Substitutions in a nanobody against a YbaB/EbfC family protein

The target was a YbaB/EbfC DNA-binding family protein from Actinocatenispora.

Target sequence: MPATTDHERAAGAPPREIDETWIEEAVTHYRQLERRRAELADRVAHADVTIRSGDGLVEIVVGADGAFHDVRIADAALRTLTARDLSRTVLGACQQARTAADWARQKLAEQEFGTEPFGPRG

Starting nanobody, numbered sequentially along the chain: QVQLVESGGGLVQAGGSLRLSCAASGSIFNIVAMGWYRQAPGKQRELVAAISSDGVTIYADSVKGRFTISRDNAKNTVYLQMNSLKPGDTAVYYCNLLKQNGNSFEIYWGQGTQVTVSS

This is the structural model for those sequences.
């Protein structure tokens, strides 16, 4: 943990070149990490994940953050499925979107940081 | 452009075992994850197990300790070992694959294989 709070509280901190260099490096590293996290959040929001139903009649597009971007229903679905069957198909695709978005987000984070910054789940 | 071929389904007695296989072919670069889902009549398709390209696995609570997912990266094939099968495991089992193309991700599905567990 950087000593930023102690430095700020210490009313201008004693002039120690080693302490100042260490603090500057820590602040620079922290700001770089914050910038990379913001860049990852932008990539995640703009990464499209396309989920097709098993019968191919419904497509859902979500961002890797889980936000819904589009729903596409084929004309054939309207001619061949009851409203109940179509609703089940859409709901199934939505449930798959959560898992797929999680995998996509994790993959994007891996690409950005090389190793998981949060560690593996469980 | 991606084809998934499932095999290994069939009829089995309760308490028995089956091993499902799913081979991916076609444009199969940048696979993010492969997995198994199942759908019983009148129910929604639900996740059973999935494995990432890095080997991270997840399982539905209902199958933990009984089912094991594994993969052979050289063959782009995923396996589902199903032990201690119960009649409630009866379903059509579908393989899927999540693929990355640049900043886009897409899921592909197999045709499904029937698993029937008799008492």
């Amino acid at each position: 943990m950087p000593a930023t709070t102690d430095h700020e509280r210490a009313a201008g901190a004693p002039p120690r070149e080693i302490d100042e260099t260490w603090i500057e490096e820590a602040v620079t590293h922290y700001r770089q990490l914050e910038r990379r996290r913001a860049e990852l959040a932008d990539r995640v929001a703009h990464a499209d994940v396309t989920i097709r139903s098993g019968d191919g009649l419904v497509e859902i597009v979500v961002g890797a953050d889980g936000a819904f971007h589009d729903v596409r229903i084929a004309d054939a679905a309207l001619r061949t499925l009851t409203a109940r069957d179509l609703s089940r198909t859409v709901l199934g695709a939505c449930q798959q979107a959560r898992t797929a978005a999680d995998w996509a987000r994790q993959k994007l984070a891996e690409q950005e940081f090389g190793t998981e910054p949060f560690g593996p789940r469980g | 452009q991606v084809q998934l071929v499932e095999s290994g389904g069939g009829l089995v007695q309760a308490g028995g075992s089956l091993r499902l296989s799913c081979a991916a072919s076609g444009s199969i670069f940048n696979i993010v994850a492969m997995g198994w889902y199942r759908q019983a009549p009148g129910k929604q398709r639900e996740l059973v197990a999935a494995i990432s390209s890095d080997g991270v696995t997840i399982y539905a609570d209902s199958v933990k300790g009984r089912f094991t997912i594994s993969r052979d990266n050289a063959k782009n094939t995923v396996y589902l070992q199903m032990n201690s099968l119960k009649p409630g495991d009866t379903a059509v089992y579908y393989c899927n694959l999540l693929k990355q193309n640049g900043n886009s991700f897409e899921i592909y599905w197999g045709q499904g294989t029937q698993v029937t567990v008799s008492s």

The structures here were modeled, and every effect on binding is a prediction, not a measurement.

The first mutant carried Ile28Thr, Ala33Pro, Ser53Asp and Ile58Lys. In the binder, Ala33 and Ile58 had rested on target Trp103, Ser53 had grazed target Lys107, and Ile28 had made no lasting contact. Carrying these substitutions, the binder was predicted to attach far more firmly, and it became the running best. Pro33 and Lys58 still lay against the tryptophan, while Asp53 formed a salt bridge with target Lys107. That charge pairing may have helped, but no substitution could be credited alone.

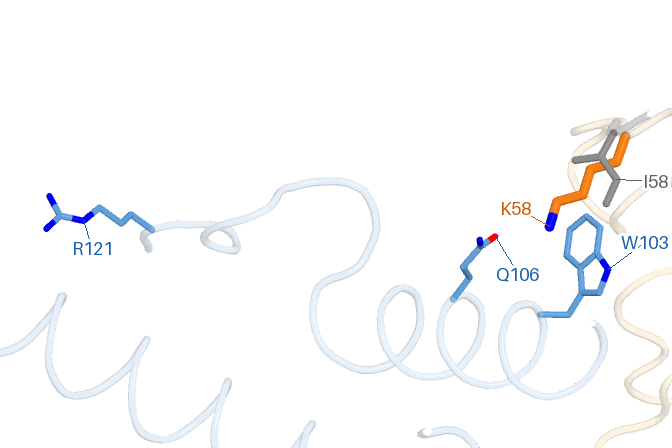
Ile58Lys beside target Trp103, Gln106 and Arg121, with the old side chain gray, the new one orange and target residues blue. Dashes in these pictures mark polar contacts in a single prediction; the text counts only contacts that most of the models share.

Next came Ser104Asp and Phe105Leu, in the binder's CDR3 loop. Ser104 had brushed target Asp48. Phe105 had paired its backbone with target Asp48 and Thr50 and nestled against target Val49, Ala104, Lys107 and Leu108. With these swapped in, the nanobody ended up a far weaker predicted binder. It could not be placed reliably on the target. Leucine perhaps filled the ring's space poorly, and aspartate may have been repelled by target Asp48.

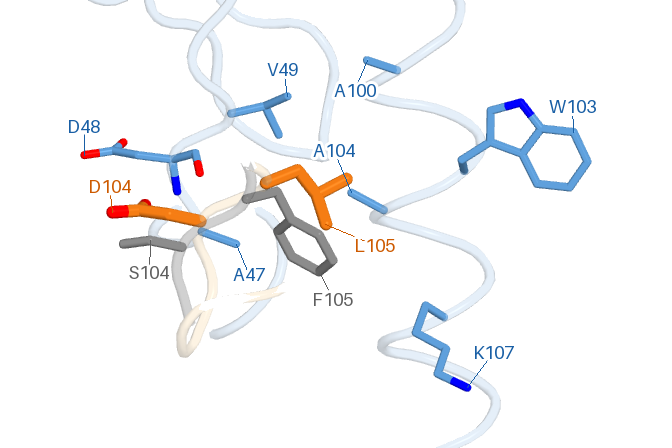
Phe105Leu and Ser104Asp laid onto the earlier pose, near target Asp48, Val49, Ala104 and Lys107.

The third mutant combined Pro33Leu, Val56Asn, Gln100Ser and Asn103Tyr. Binder Pro33 and, faintly, Val56 had touched target Trp103, and binder Gln100 had hydrogen-bonded to target Gln111. Binder Asn103 had bonded to target Arg43 and Asp48 and leaned on Ala47. Placed in the running best, the set seemed highly unfavorable to predicted binding. The binder shifted, Ser100 and Tyr103 held no steady contacts, Leu33 stayed on the tryptophan and Asn56 skimmed target Gln106. The lost hydrogen bonds plausibly contributed.

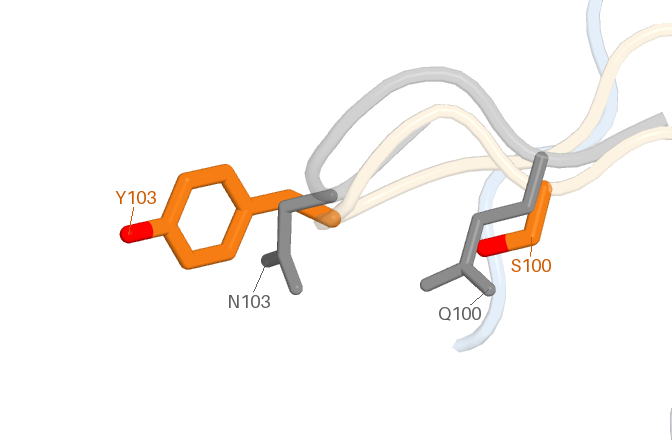
Asn103Tyr and Gln100Ser, with the old binder laid onto the new pose.

Pro33Ala and Asp53Ser then restored starting residues, alongside Ser104Asn and Ile107Leu. The outgoing proline, aspartate and serine had met target Trp103, Lys107 and Asp48, respectively, while binder Ile107 had lain against target Ile51 and Ala100. With these substitutions, the modeled binder gripped the target worse. Asn104 bonded to the backbone of target Asp48, but binder Asn103 lost its own bond there. The salt bridge also went, and Leu107 no longer reached target Ala100, leaving several possible causes.

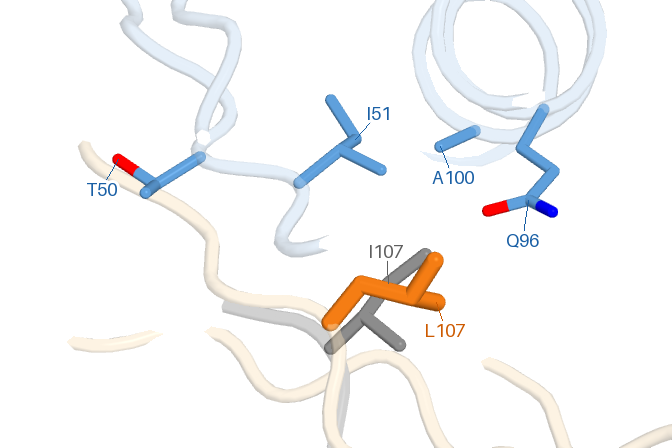
Ile107Leu among target Thr50, Ile51, Gln96 and Ala100.

Another mutant paired Val56Ser with Asn103Tyr. Binder Val56 had just reached target Trp103, and binder Asn103 had engaged target Arg43, Ala47 and Asp48. These substitutions within the binding region strongly disfavored predicted binding. Tyr103 kept those partners but lost the hydrogen bond to the arginine's backbone. Ser56 made no lasting contact, and binder Ser52 came off the tryptophan. Either the bulky tyrosine or thinner cover on the tryptophan could have been responsible.

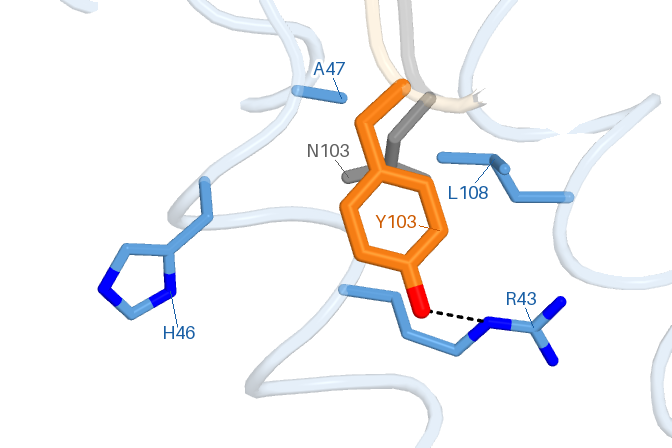
Asn103Tyr with target Arg43, His46, Ala47 and Leu108.

Ser52Phe and Ser104Asn replaced binder serines that had sat against target Trp103 and lightly touched target Asp48, respectively. Carrying both, the binder was expected to attach far less firmly. Yet Phe52 contacted target Trp103 and Arg121, binder Asp54 gained a salt bridge to that arginine, and Asn104 took over from binder Asn103 in bonding to the backbone of target Asp48. The contacts did not readily explain so large a drop, though position 52 may suit only a very small side chain.

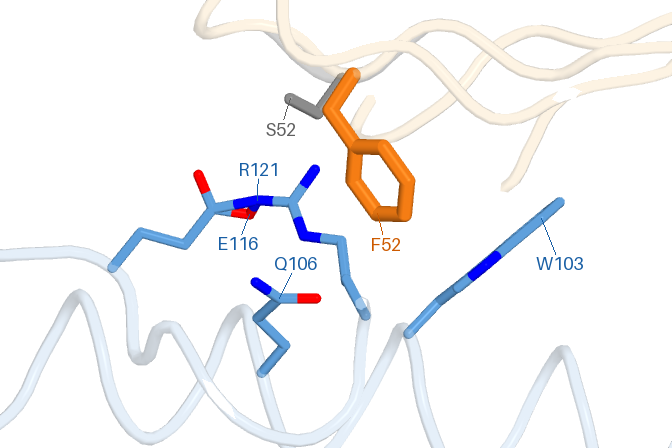
Ser52Phe near target Trp103, Gln106, Glu116 and Arg121.

Ser104Asn was also tried with Ala50Met. Binder Ala50 and Ser104 had made only glancing contact with target Trp103 and Asp48, respectively. Swapping in the pair left a weaker predicted binder. Met50 gained no real packing, and once more Asn104 bonded to the backbone of target Asp48 as binder Asn103 let go. The repetition cast suspicion on the new asparagine, although it was never tested alone.

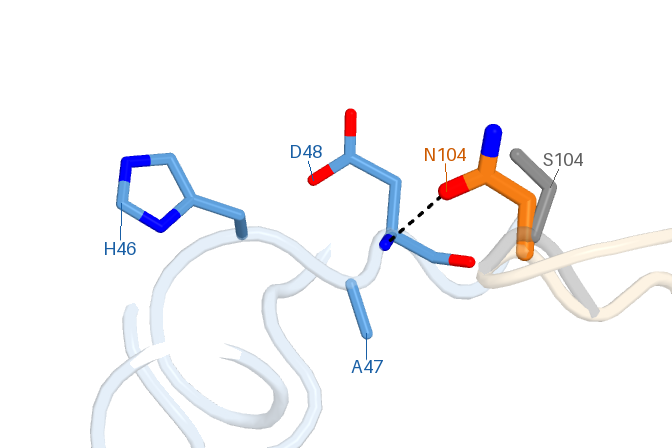
Ser104Asn beside target His46, Ala47 and Asp48.

The eighth mutant introduced Leu98Gly and Glu106Tyr. Binder Leu98 had loosely bordered target Val49, Ala100, Trp103 and Ala104, and binder Glu106 had skimmed target Thr50 and Arg52. In the running best, these appeared unfavorable to computed binding. Tyr106 settled on target Thr50 and Gly98 only grazed the tryptophan, while binder Ser52 lost its packing and Asp53 its salt bridge. Removing the leucine may have left a hollow and loosened the neighboring loops.

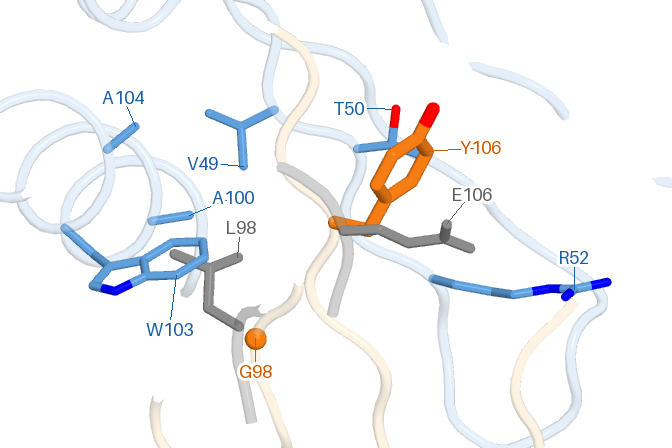
Glu106Tyr and Leu98Gly near target Thr50, Arg52, Ala100 and Trp103.

Then came Pro33Ala, Lys58Ile, Gln100His and Glu106Met. Binder Pro33 and Lys58 had flanked target Trp103, Gln100 had bonded to target Gln111, and Glu106 had lain near target Thr50 and Arg52. With this set, the binder was predicted to grip the target far worse. No dependable arrangement of the complex emerged, so contacts could not reveal which substitution mattered.

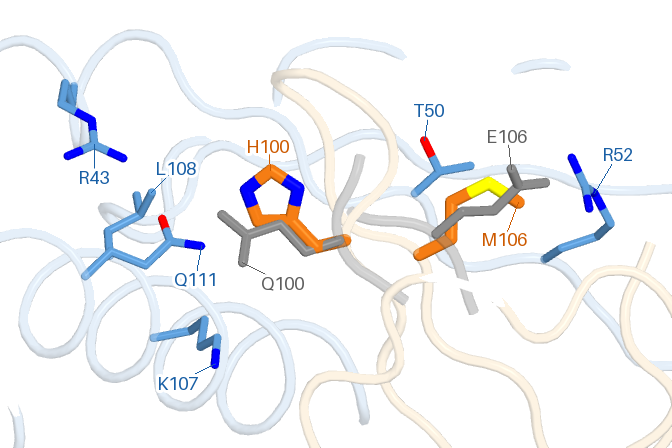
Gln100His and Glu106Met with target Thr50, Arg52, Lys107 and Gln111.

The next mutant held Pro33Ala, Asp54Ser, Thr57Ile and Ser104Arg. Binder Asp54 had sat near the like-charged target Glu110, the proline and serine had met target Trp103 and Asp48, and Thr57 had had no steady partner. Together, these substitutions had a roughly neutral influence on predicted binding, and they were not kept. Ser54 hydrogen-bonded to the glutamate, while the other new residues behaved much like their predecessors. Relieving the repulsion apparently mattered little, or was offset elsewhere.

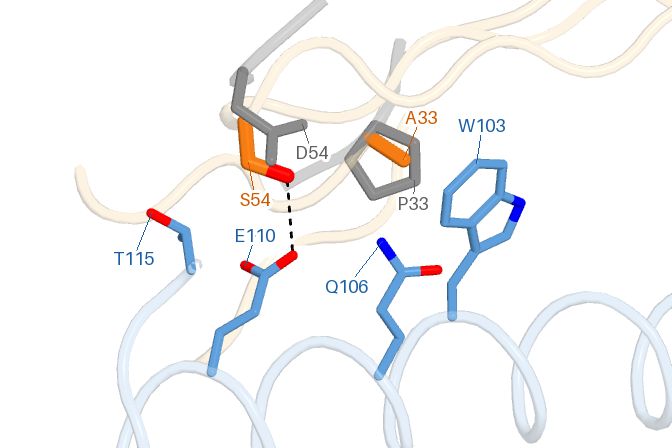
Asp54Ser and Pro33Ala near target Trp103, Gln106 and Glu110.

Asp54Asn was combined with Asn103Leu, Ser104Gln and Phe105Asn. The aspartate had faced target Glu110, and the binder's 103 to 105 stretch had run along the target strand at Asp48 and Thr50. Carrying these, the modeled binder attached far less firmly. Asn54 scarcely met the glutamate, and the strand pairing slid along, with Leu103 now bonding to target Thr50 and Asn105 to target Thr50 and Arg52. The phenylalanine ring had perhaps helped hold the loop in register.

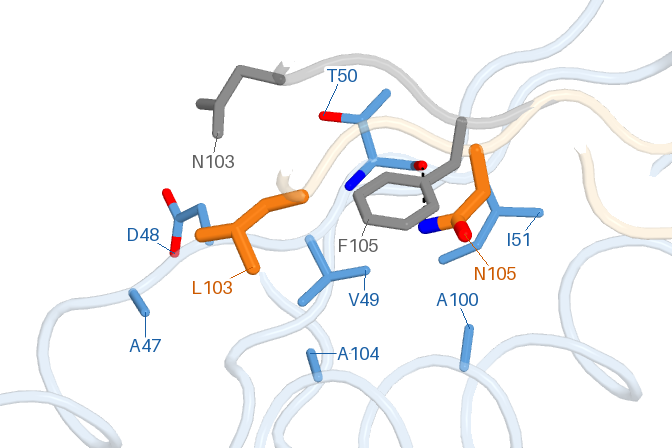
Phe105Asn and Asn103Leu, with the old binder laid onto the new pose, along target Ala47 to Ile51.

In the binder's CDR2, Ser52Thr and Val56Lys changed a serine that had rested on target Trp103 and a valine at that ring's edge. Once they were swapped in, the nanobody ended up a much weaker binder by prediction. Thr52 still met the ring, whereas Lys56 found no steady partner. Such modest contact changes left the drop largely unexplained, though crowding at 52 or losing the hydrophobic valine could have played a part.

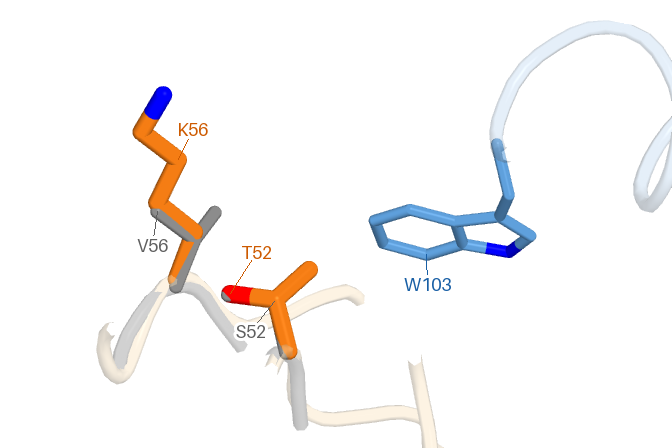
Ser52Thr and Val56Lys beside target Trp103.

The thirteenth mutant carried Thr57Ile and Ile107Thr. Binder Thr57 had made no lasting contact, while Ile107 had paired backbones with target Thr50 and touched target Ile51 and Ala100. The pair seemed favorable to predicted binding, and this mutant became the running best. Thr107 kept the contacts with target Thr50 and Ile51, gave up Ala100, and hydrogen-bonded to the backbone of target Arg52. Elsewhere, binder Tyr37 and Val56 settled against target Gln96 and Trp103, respectively.

Threonine suits a strand and adds a hydroxyl, which probably helped, although Ile57, still without a partner, might have acted indirectly. Binder Asn103 lost its backbone bond to target Asp48 here too, so that loss alone was unlikely to explain the Ser104Asn mutants.

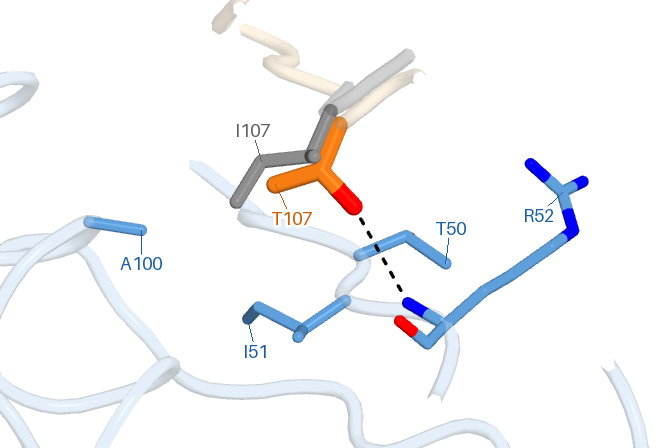
Ile107Thr with target Thr50, Ile51, Arg52 and Ala100.

On that background came Ser52Thr and Leu98Arg. Binder Ser52 had leaned on target Trp103, and Leu98 on target Ala100. With these, the binder was computed to grip the target far worse. Its position on the target became uncertain. A long, charged arginine probably suited this nonpolar patch badly, but Ser52Thr remained a suspect as well.

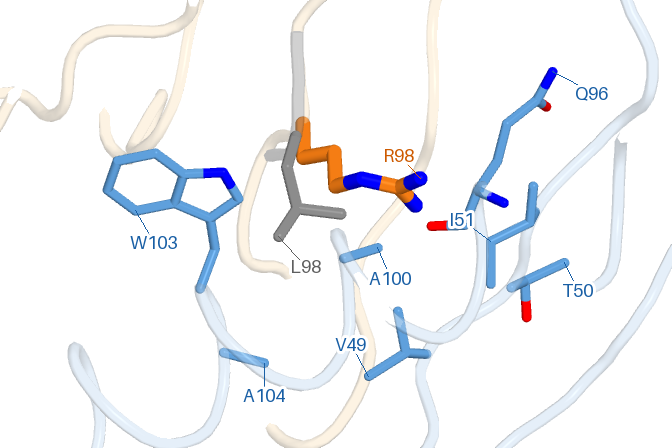
Leu98Arg laid onto the earlier pose, among target Val49, Ile51, Ala100 and Trp103.

Asp53Gln and Asp54Tyr removed neighboring binder charges, one bridged to target Lys107 and the other close to target Glu110. These substitutions had an essentially neutral influence on modeled binding and were not carried forward. Gln53 only brushed the lysine, Tyr54 lay against the glutamate, and binder Gln100 gained a hydrogen bond to the lysine. The salt bridge therefore looked replaceable, possibly because the new contacts and reduced repulsion compensated.

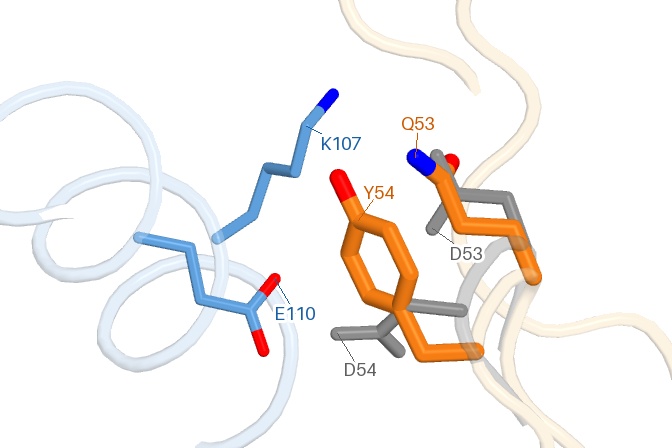
Asp54Tyr and Asp53Gln beside target Lys107 and Glu110.

Another mutant brought together Val56Tyr, Ser104Arg, Phe105His and Thr107Leu. The valine had touched target Trp103, the serine had grazed target Asp48, the phenylalanine had lodged by target Val49 and Leu108, and the threonine had bonded to target Thr50 and Arg52. Carrying this set, the binder was predicted to attach much less firmly. No trustworthy placement was found. Since Ser104Arg had appeared in a neutral mutant, the others seemed likelier causes, including the smaller, more polar ring at 105.

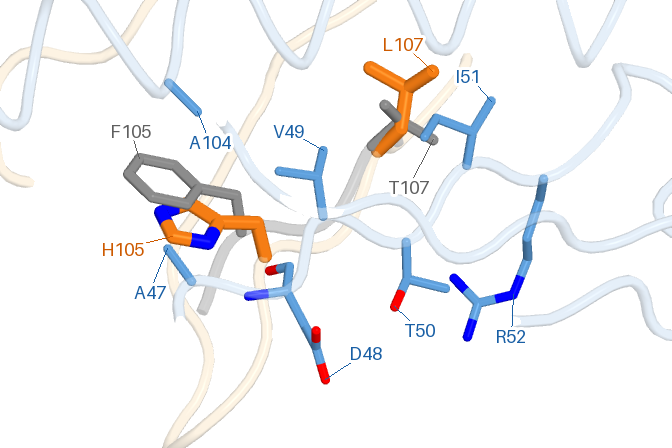
Phe105His and Thr107Leu laid onto the earlier pose, near target Val49, Thr50, Ile51 and Arg52.

Asp54His was paired with Phe105Arg. Binder Asp54 had neighbored target Glu110, and Phe105 had sat among target Val49, Ala104, Lys107 and Leu108. Swapping these in gave a far weaker predicted binder. The complex was too uncertain to read contacts from. Position 54 had changed in neutral mutants, so the likelier trouble was a charge entering the phenylalanine's largely hydrophobic site.

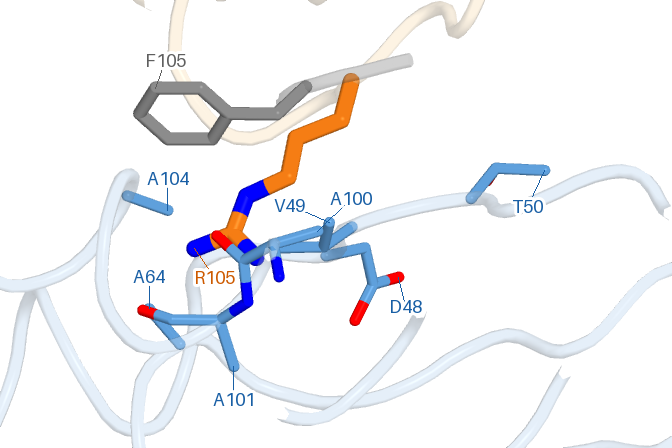
Phe105Arg laid onto the earlier pose, near target Val49, Ala100 and Ala104.

Asn103Leu and Phe105Leu replaced the binder asparagine that had met target Arg43 and Ala47 and the phenylalanine that had spanned target Val49 and Leu108. Placed in the running best, they appeared strongly unfavorable to predicted binding. The binder again had no reliable position. This suggested that hydrophobicity without the large ring was insufficient at 105, though losing the asparagine's hydrogen bond may also have counted.

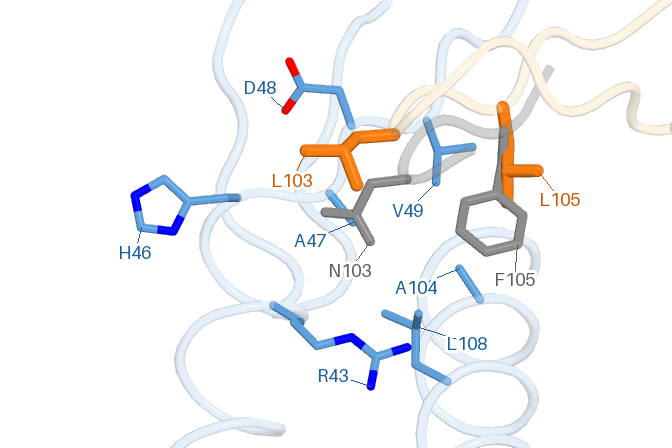
Phe105Leu and Asn103Leu with target Arg43, Ala47, Val49 and Leu108.

The best design overall was thus the thirteenth mutant, which carried Ile28Thr, Ala33Pro, Ser53Asp, Thr57Ile, Ile58Lys and Ile107Thr. It was predicted to bind far better than the start, through a confidently modeled interface.

Its sequence: QVQLVESGGGLVQAGGSLRLSCAASGSTFNIVPMGWYRQAPGKQRELVAAISDDGVIKYADSVKGRFTISRDNAKNTVYLQMNSLKPGDTAVYYCNLLKQNGNSFETYWGQGTQVTVSS

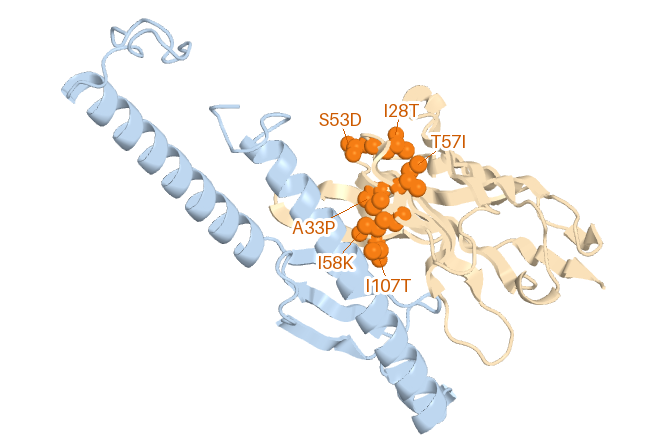
The whole final complex, with the target pale blue, the binder pale orange and side chains that differ from the start as orange spheres.

The predictions favored a binder whose CDR3 paired with the target strand from Asp48 to Arg52. They preferred phenylalanine at binder position 105, reaching between strand and helix, and threonine at 107, bonding to the target backbone. Binder Leu98 supplied nonpolar packing, and Gln100 and Asn103 supplied hydrogen bonds. Around target Trp103, the preferred binder residues included small Ala50 and Ser52, hydrophobic Val56 and long-chained Lys58, with proline or apparently alanine at 33. Framework Tyr37, Gln44 and Trp109 also contacted the target but were never varied, while binder positions 53 and 54 tolerated change.

The predictions argued against replacing binder Phe105 or Asn103, enlarging Ser52, making 56 polar, putting glycine or arginine at 98, or putting asparagine at 104. Because substitutions always came in groups, each of these preferences remained an inference.